Client: My target is a bacterial DUF5615 domain-containing protein: MTERYLANENFPGEMVRQLRNQGNDVLYAAESLVGSSDQAILDTALSQDRVVLTFDRDFGELVFRHRTPPASGIVLFRPGALSPNALLSFLQDFFASNPTVRNFFTVASPGQFRQVSLSDRRDAPL

The starting nanobody is: QVQLAETGGGLVQPGGARTLSCAASESDFEIIIMGWYRQAPGKPRELVAEISLDGEIEYGDSLKGRFTISRDNAANTVNLQMNNLAPEDTALYYCNAVTKDGNWKDHYWGQGTQVTVSS

In silico complex, binder last:
């Protein structure tokens, strides 16, 4: 399955390359949105119909603060303390599992992930 | 946290059959879905079959009616009966479980069990 992503600034560039090689349309904030606020990232993702990829917990608060879905999907990666190689492996495994992330707020950890529909998010506090 | 233990993988002759089994650890939350996915090298993971607590079943599009899923809710186990296996069924087969906590759904994966159909 291919998808449209917005990878936030701290997302690993190597993973962006791999996602693009797999046919995904990835907008990478480190390339074109340097220094943008978290809200600007969400606004861009919504306007361009993109799923946000981020490690930044603040996106969770922003998502749950809004009355309407602030993006076409959000994946918050919470890997814990991992070496660079283990971090890349974690990300590779997540995308290889081919989860449906559009219209969800997803929190991903090694071997598992949690999701809530963006439609139902206001009744599902973190 | 749910831990999943898959068994039943191995080498199979073309046309053969195999049953995969998966047991879930005890969970504080109801396991609403159990199922199987598979991943061949270089391909994304795909749904093979899933079965809900209520017995509703979904099969992946590519199975051609050769696989049957069943679930024992009391034991938190799920079985996949695979018949008439062909080389294209060679993959790492992953057990999957989904729990529900309010509006949140938690998805868990096993480590996978290899099924290899010799050509």
């Amino acid at each position: 399955m291919t998808e449209r992503y917005l990878a936030n600034e701290n997302f690993p560039g190597e993973m962006v390359r791999q996602l693009r090689n797999q046919g995904n349309d990835v907008l990478y904030a480190a390339e074109s949105l340097v220094g943008s606020s978290d809200q600007a990232i969400l606004d861009t993702a919504l306007s361009q119909d993109r799923v946000v990829l981020t490690f930044d917990r603040d996106f969770g608060e922003l998502v749950f603060r809004h009355r309407t879905p602030p993006a076409s999907g959000i994946v918050l990666f919470r890997p814990g303390a991992l070496s660079p190689n283990a971090l890349l492996s974690f990300l590779q495994d997540f995308f290889a599992s081919n989860p449906t992330v559009r219209n969800f707020f997803t929190v991903a950890s090694p071997g598992q992930f949690r999701q809530v529909s963006l439609s139902d998010r206001r009744d599902a506090p973190l | 946290q749910v831990q999943l233990a898959e068994t039943g993988g191995g080498l199979v002759q073309p046309g053969g059959a195999r049953t995969l089994s998966c047991a879930a650890s005890e969970s504080d939350f109801e396991i609403i879905i159990m199922g199987w996915y598979r991943q061949a090298p270089g391909k994304p993971r795909e749904l093979v079959a899933e079965i809900s607590l209520d017995g509703e079943i979904e099969y992946g599009d590519s199975l051609k009616g050769r696989f049957t899923i069943s679930r024992d809710n009391a034991a938190n186990t799920v079985n996949l009966q695979m018949n008439n296996l062909a080389p294209e069924d060679t993959a790492l087969y992953y057990c999957n479980a989904v729990t529900k906590d309010g509006n949140w759904k938690d998805h868990y994966w096993g480590q996978g069990t290899q099924v290899t159909v010799s050509s």

Where do they meet?

Consultant: The binder's CDR3 runs along the target strand from Q112 to V116, pairing backbone to backbone. Numbering is sequential along each chain, not by an antibody scheme. All structures and binding effects here are computed, and confirming them would take experiments.

Client: The first mutant changes N to R at position 103, where the asparagine touches target D120 and hydrogen-bonds to its backbone. What happens?

Consultant: Computed binding holds level, so the start remains the working design. The arginine only grazes target Q115, V116 and D120, suggesting that the hydrogen bond is dispensable.

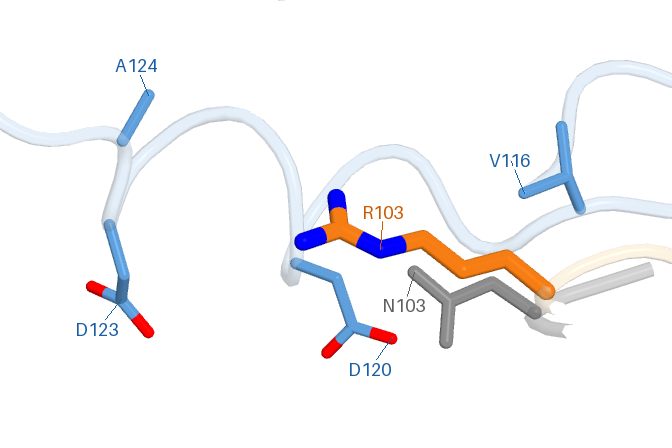
N to R at position 103, with the old side chain gray, the new one orange, and target V116, D120, D123 and A124 blue. Dashes in these pictures mark polar contacts in a single prediction; only those that persist from model to model count as bonds in the text.

Client: What about I to N at position 32, a CDR1 residue with no stable target contact?

Consultant: Predicted affinity is higher, and this becomes the working design. The asparagine makes no lasting contact either, so the contacts don't explain the gain.

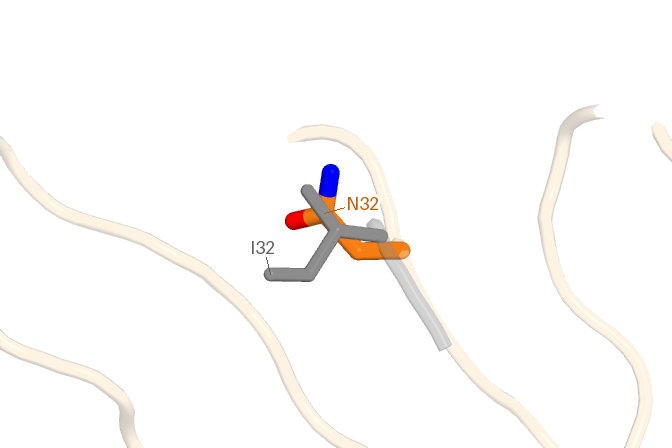
I to N at position 32, with no target residue close enough to show.

Client: Next come D to W at position 101 and K to Q at position 105. The aspartate forms a salt bridge with target R114, and the lysine's backbone pairs with target Q115.

Consultant: Computed binding goes down sharply, and neither is kept. The mutant cannot be placed reliably on the target. Trading a salt bridge for a bulky ring may hurt, but the two effects can't be separated.

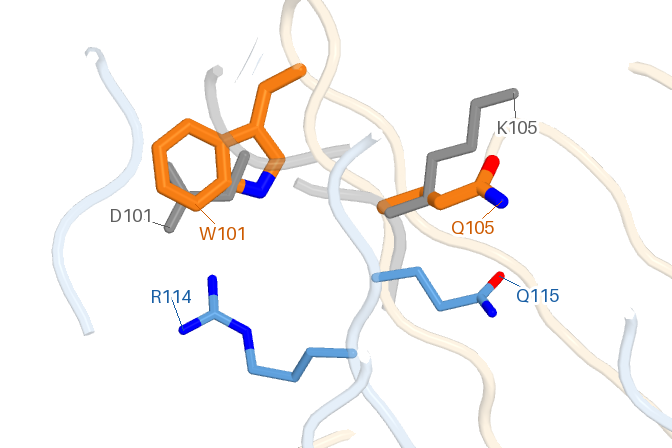
D to W at position 101 and K to Q at position 105, laid onto the earlier pose beside target R114 and Q115.

Client: And H to F at position 107? The histidine lies against target F113, and their backbones hydrogen-bond.

Consultant: It is about equal by the score, so the histidine stays. Phenylalanine keeps both interactions and also reaches target Q115. The backbone bond, which either residue supplies, probably matters more than the type of ring.

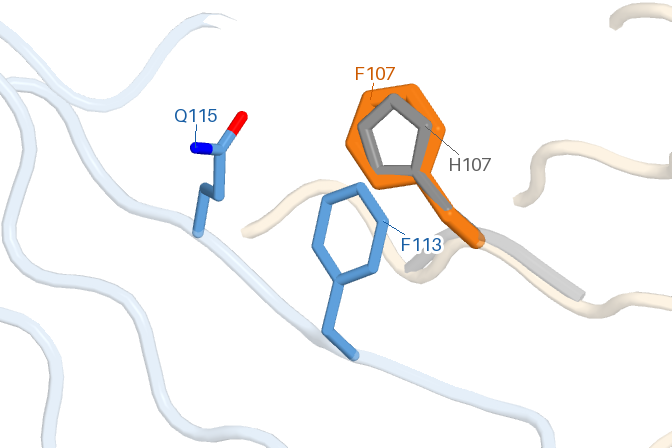
H to F at position 107, with target F113 and Q115.

Client: How about N to P at position 103 with D to N at position 106? The old residues touch target D120 and R114 respectively, the latter with a salt bridge.

Consultant: This is a better predicted binder, and both mutations join the working design. The proline rests on target V116, while binder N106 still touches R114 without the salt bridge. Binder W104 loses target L126. Proline may stiffen the loop and suit the nonpolar valine, though neither mutation can take sole credit.

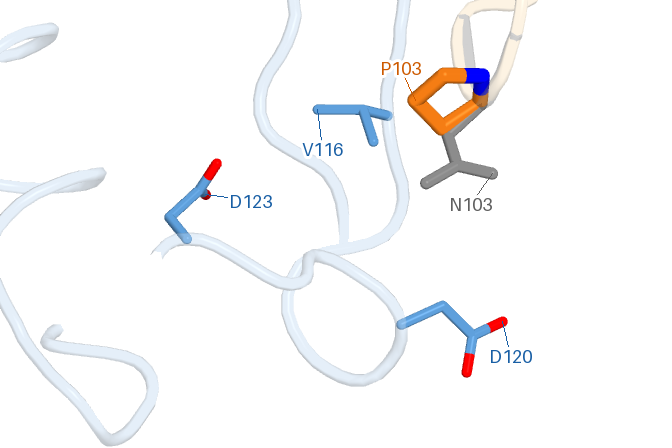
N to P at position 103, with target V116, D120 and D123.

Client: Binder Y108 leans on target Q112. What does Y to G at position 108 do?

Consultant: Predicted affinity is lower, so the tyrosine stays. Glycine only brushes target G111 and Q112, although binder R45 gains a backbone hydrogen bond with target A96. Removing the ring likely costs packing and loosens the strand.

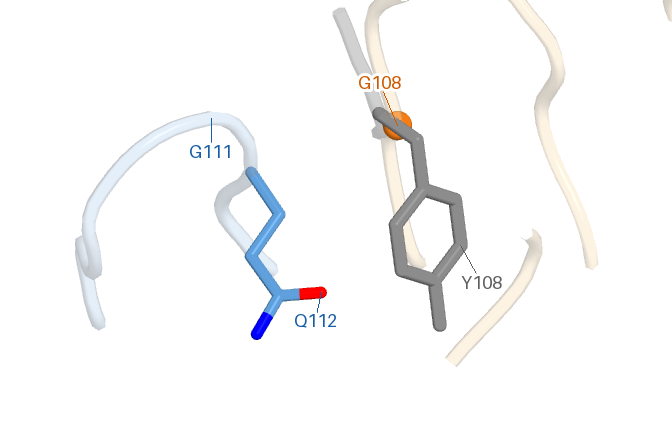
Y to G at position 108, with target G111 and Q112.

Client: Take P to R at position 103 with W to N at position 104. The proline touches target V116, and the tryptophan nestles among target F64, F105, V107, R114, Q115 and V116.

Consultant: That mutant is far inferior by the score and is dropped. No trustworthy bound arrangement emerges. Since arginine at 103 is tolerated in the first mutant, suspicion falls on losing the tryptophan.

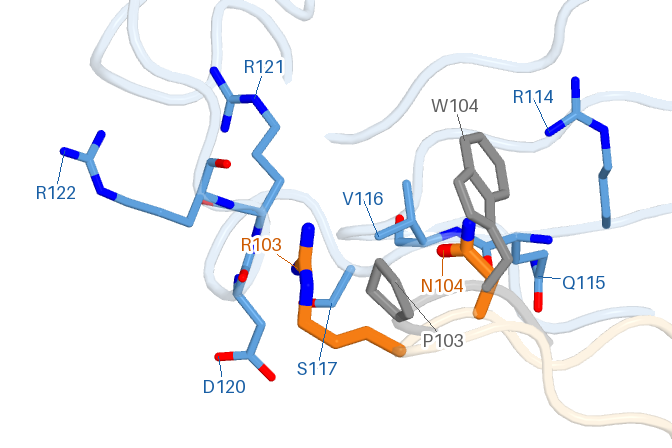
P to R at position 103 and W to N at position 104, laid onto the earlier pose near target residues including R114, V116 and D120.

Client: What about W to H at position 104 alone, in that same pocket?

Consultant: Computed binding goes down steeply, and the tryptophan stays. Again the binder's placement is uncertain. Histidine is aromatic, but probably too small and polar to fill this largely hydrophobic pocket.

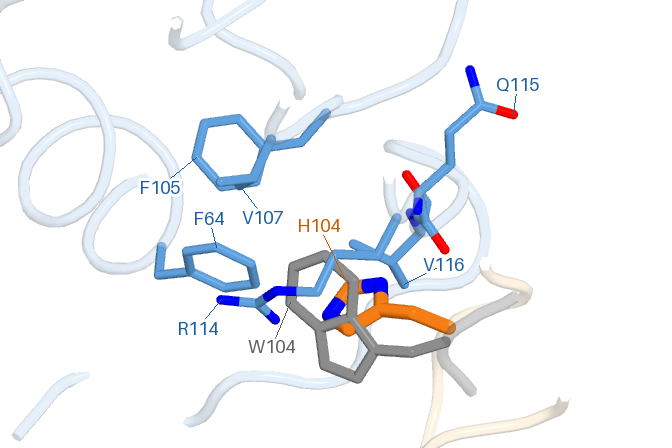
W to H at position 104, laid onto the earlier pose among target F64, F105, V107, R114, Q115 and V116.

Client: And P to L at position 103 with Y to W at position 108, where the old residues contact target V116 and Q112?

Consultant: It is a poorer predicted binder, so neither carries forward. Leucine meets target R121 instead, while tryptophan remains on Q112. Binder Q1 loses its hydrogen bond to Q112, and binder R45 gains a backbone bond to target A96. A looser loop or an oversized ring could be responsible.

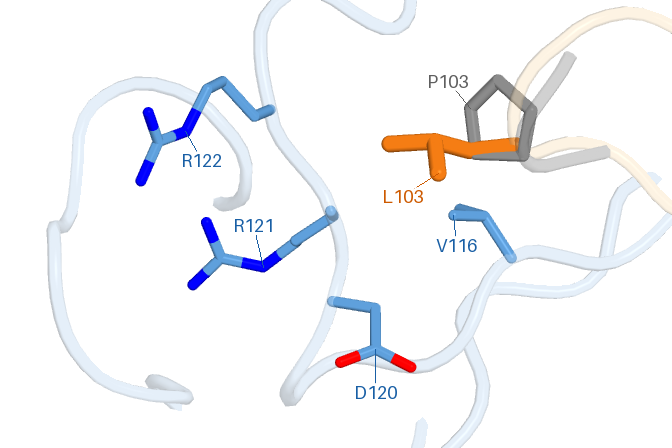
P to L at position 103, with target V116, D120, R121 and R122.

Client: What of K to T at position 105, whose backbone pairs with target Q115?

Consultant: Computed binding goes up, and threonine enters the working design. The backbone bond is unchanged, so contacts alone don't account for it. Threonine's branched side chain favors strands, and shedding a positive charge near target R114 may also help.

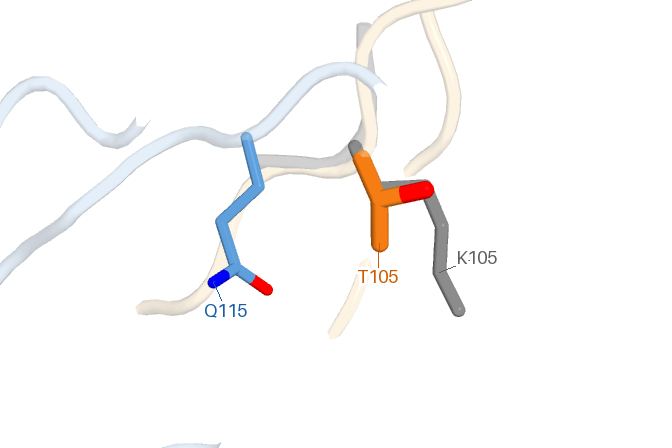
K to T at position 105, with target Q115.

Client: Does E to R at position 56 matter? This CDR2 residue has no persistent target contact.

Consultant: Predicted affinity is essentially unchanged, and the mutation is left out. Arginine doesn't engage the target either, which likely explains why reversing the charge does so little.

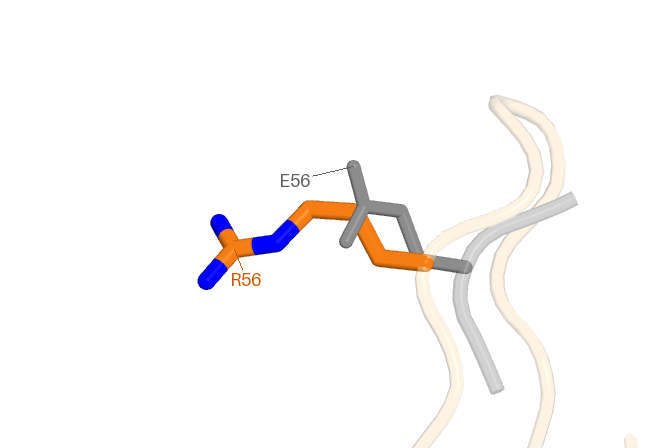
E to R at position 56, with no target residue near enough to draw.

Client: Now D to V at position 28, in CDR1 and off the interface, comes with H to F at position 107, against target F113.

Consultant: The mutant roughly ties with the working design, which stands. Valine finds no steady partner, and phenylalanine again adds target Q115 without evident benefit.

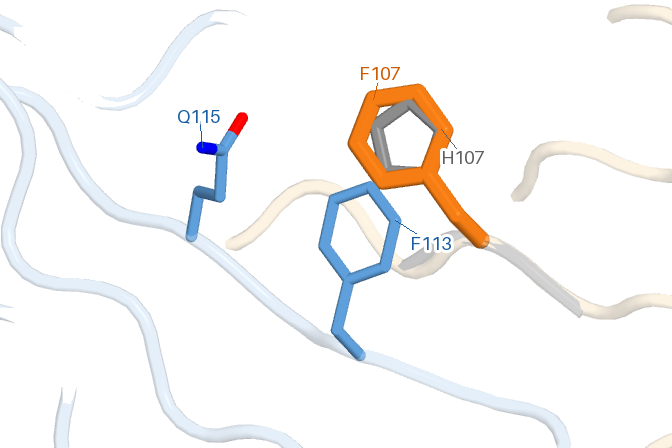
H to F at position 107 in the mutant carrying V28, with target F113 and Q115.

Client: Suppose H to F at position 107 comes instead with L to K at position 53, a noncontacting CDR2 residue?

Consultant: Computed binding hardly moves, and neither is adopted. Lysine stays free of the target, while phenylalanine keeps the backbone bond and touches target F113 and Q115.

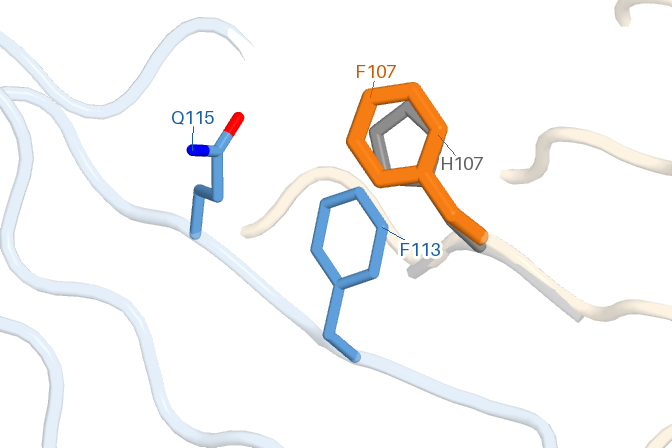
H to F at position 107 in the mutant carrying K53, with target F113 and Q115.

Client: How does T to R at position 105 fare, where threonine pairs with the backbone of target Q115?

Consultant: It is inferior by the score, so threonine remains. The backbone bond survives, but binder W104 loses its packing against target P125. A long, positive side chain, like the original lysine, seems less suited here and may disturb its neighbor.

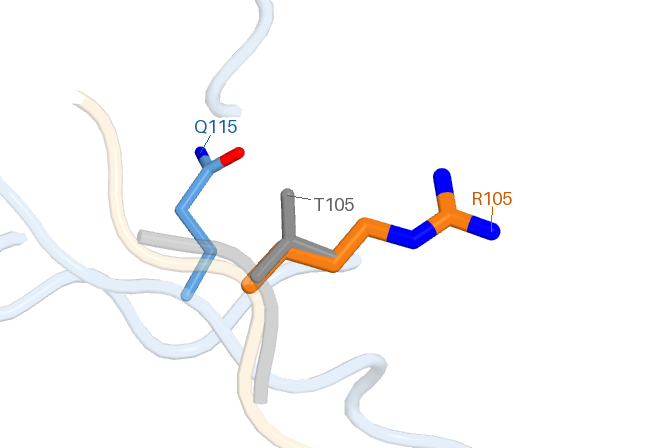
T to R at position 105, with target Q115.

Client: And D to G at position 54, in CDR2 without a stable contact, plus H to F at position 107, beside target F113?

Consultant: Predicted affinity is about the same, leaving the working design as it is. Glycine forms no regular contact, and the ring's added touch on target Q115 again appears to count for little.

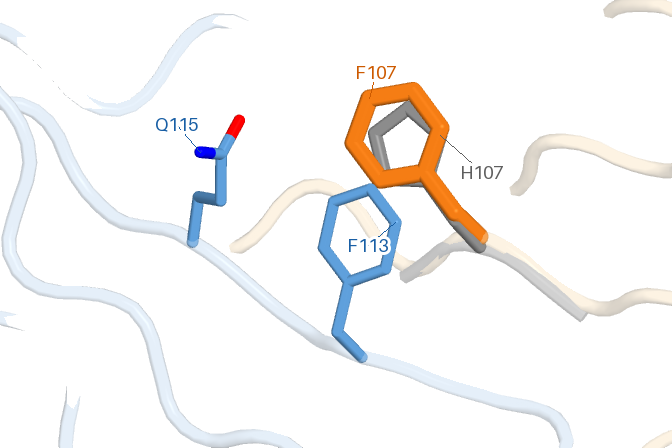
H to F at position 107 in the mutant carrying G54, with target F113 and Q115.

Client: What about N to A at position 106 with Y to G at position 108? Those residues rest on target R114 and Q112.

Consultant: Predicted affinity is much lower, and both are discarded. Alanine merely skims target F113 and R114, as glycine does G111 and Q112. Binder W104 also loses target A124 and P125, including its hydrogen bond to the P125 backbone. The drop exceeds that of the earlier glycine mutant, suggesting that trimming both side chains unsettles the loop, though the backgrounds also differ at position 105.

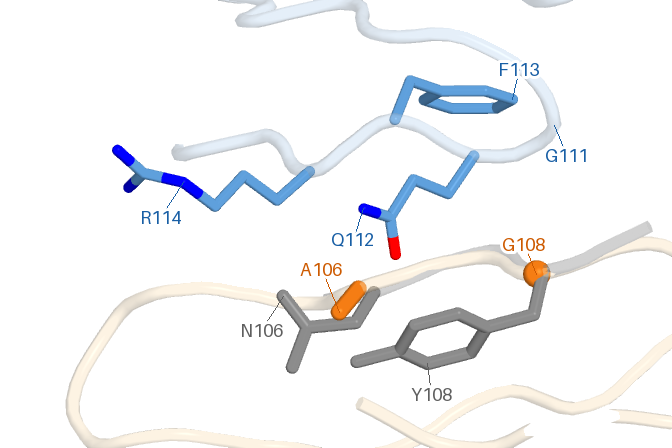
N to A at position 106 and Y to G at position 108, with target G111, Q112, F113 and R114.

Client: Which design comes out on top?

Consultant: The one carrying N32, P103, T105 and N106, a far better predicted binder than the start: QVQLAETGGGLVQPGGARTLSCAASESDFEINIMGWYRQAPGKPRELVAEISLDGEIEYGDSLKGRFTISRDNAANTVNLQMNNLAPEDTALYYCNAVTKDGPWTNHYWGQGTQVTVSS

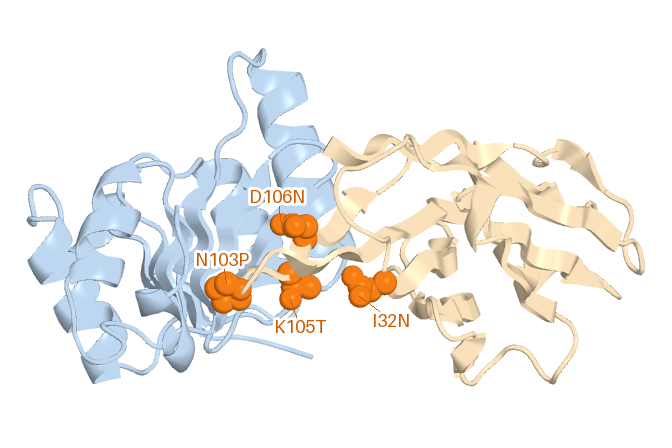
The whole final complex, target pale blue and binder pale orange, with side chains that differ from the start as orange spheres.

Client: So what does this target want?

Consultant: The predictions favor a binder strand whose positions 105, 107 and 109 pair with the backbones of target Q115, F113 and G111. Binder W104 anchors it in the pocket lined by target F64, F105, V107 and V116, and framework R45 adds a salt bridge to target D93.

Along the binder, they favor threonine over lysine or arginine at 105, proline at 103 together with asparagine at 106, either histidine or phenylalanine at 107, and tyrosine at 108. Asparagine at 32 helps for unclear reasons, while the other CDR1 and CDR2 mutations show no benefit. They argue against a smaller, polar residue at 104, glycine at 108, and stripping the side chains from 106 and 108 together.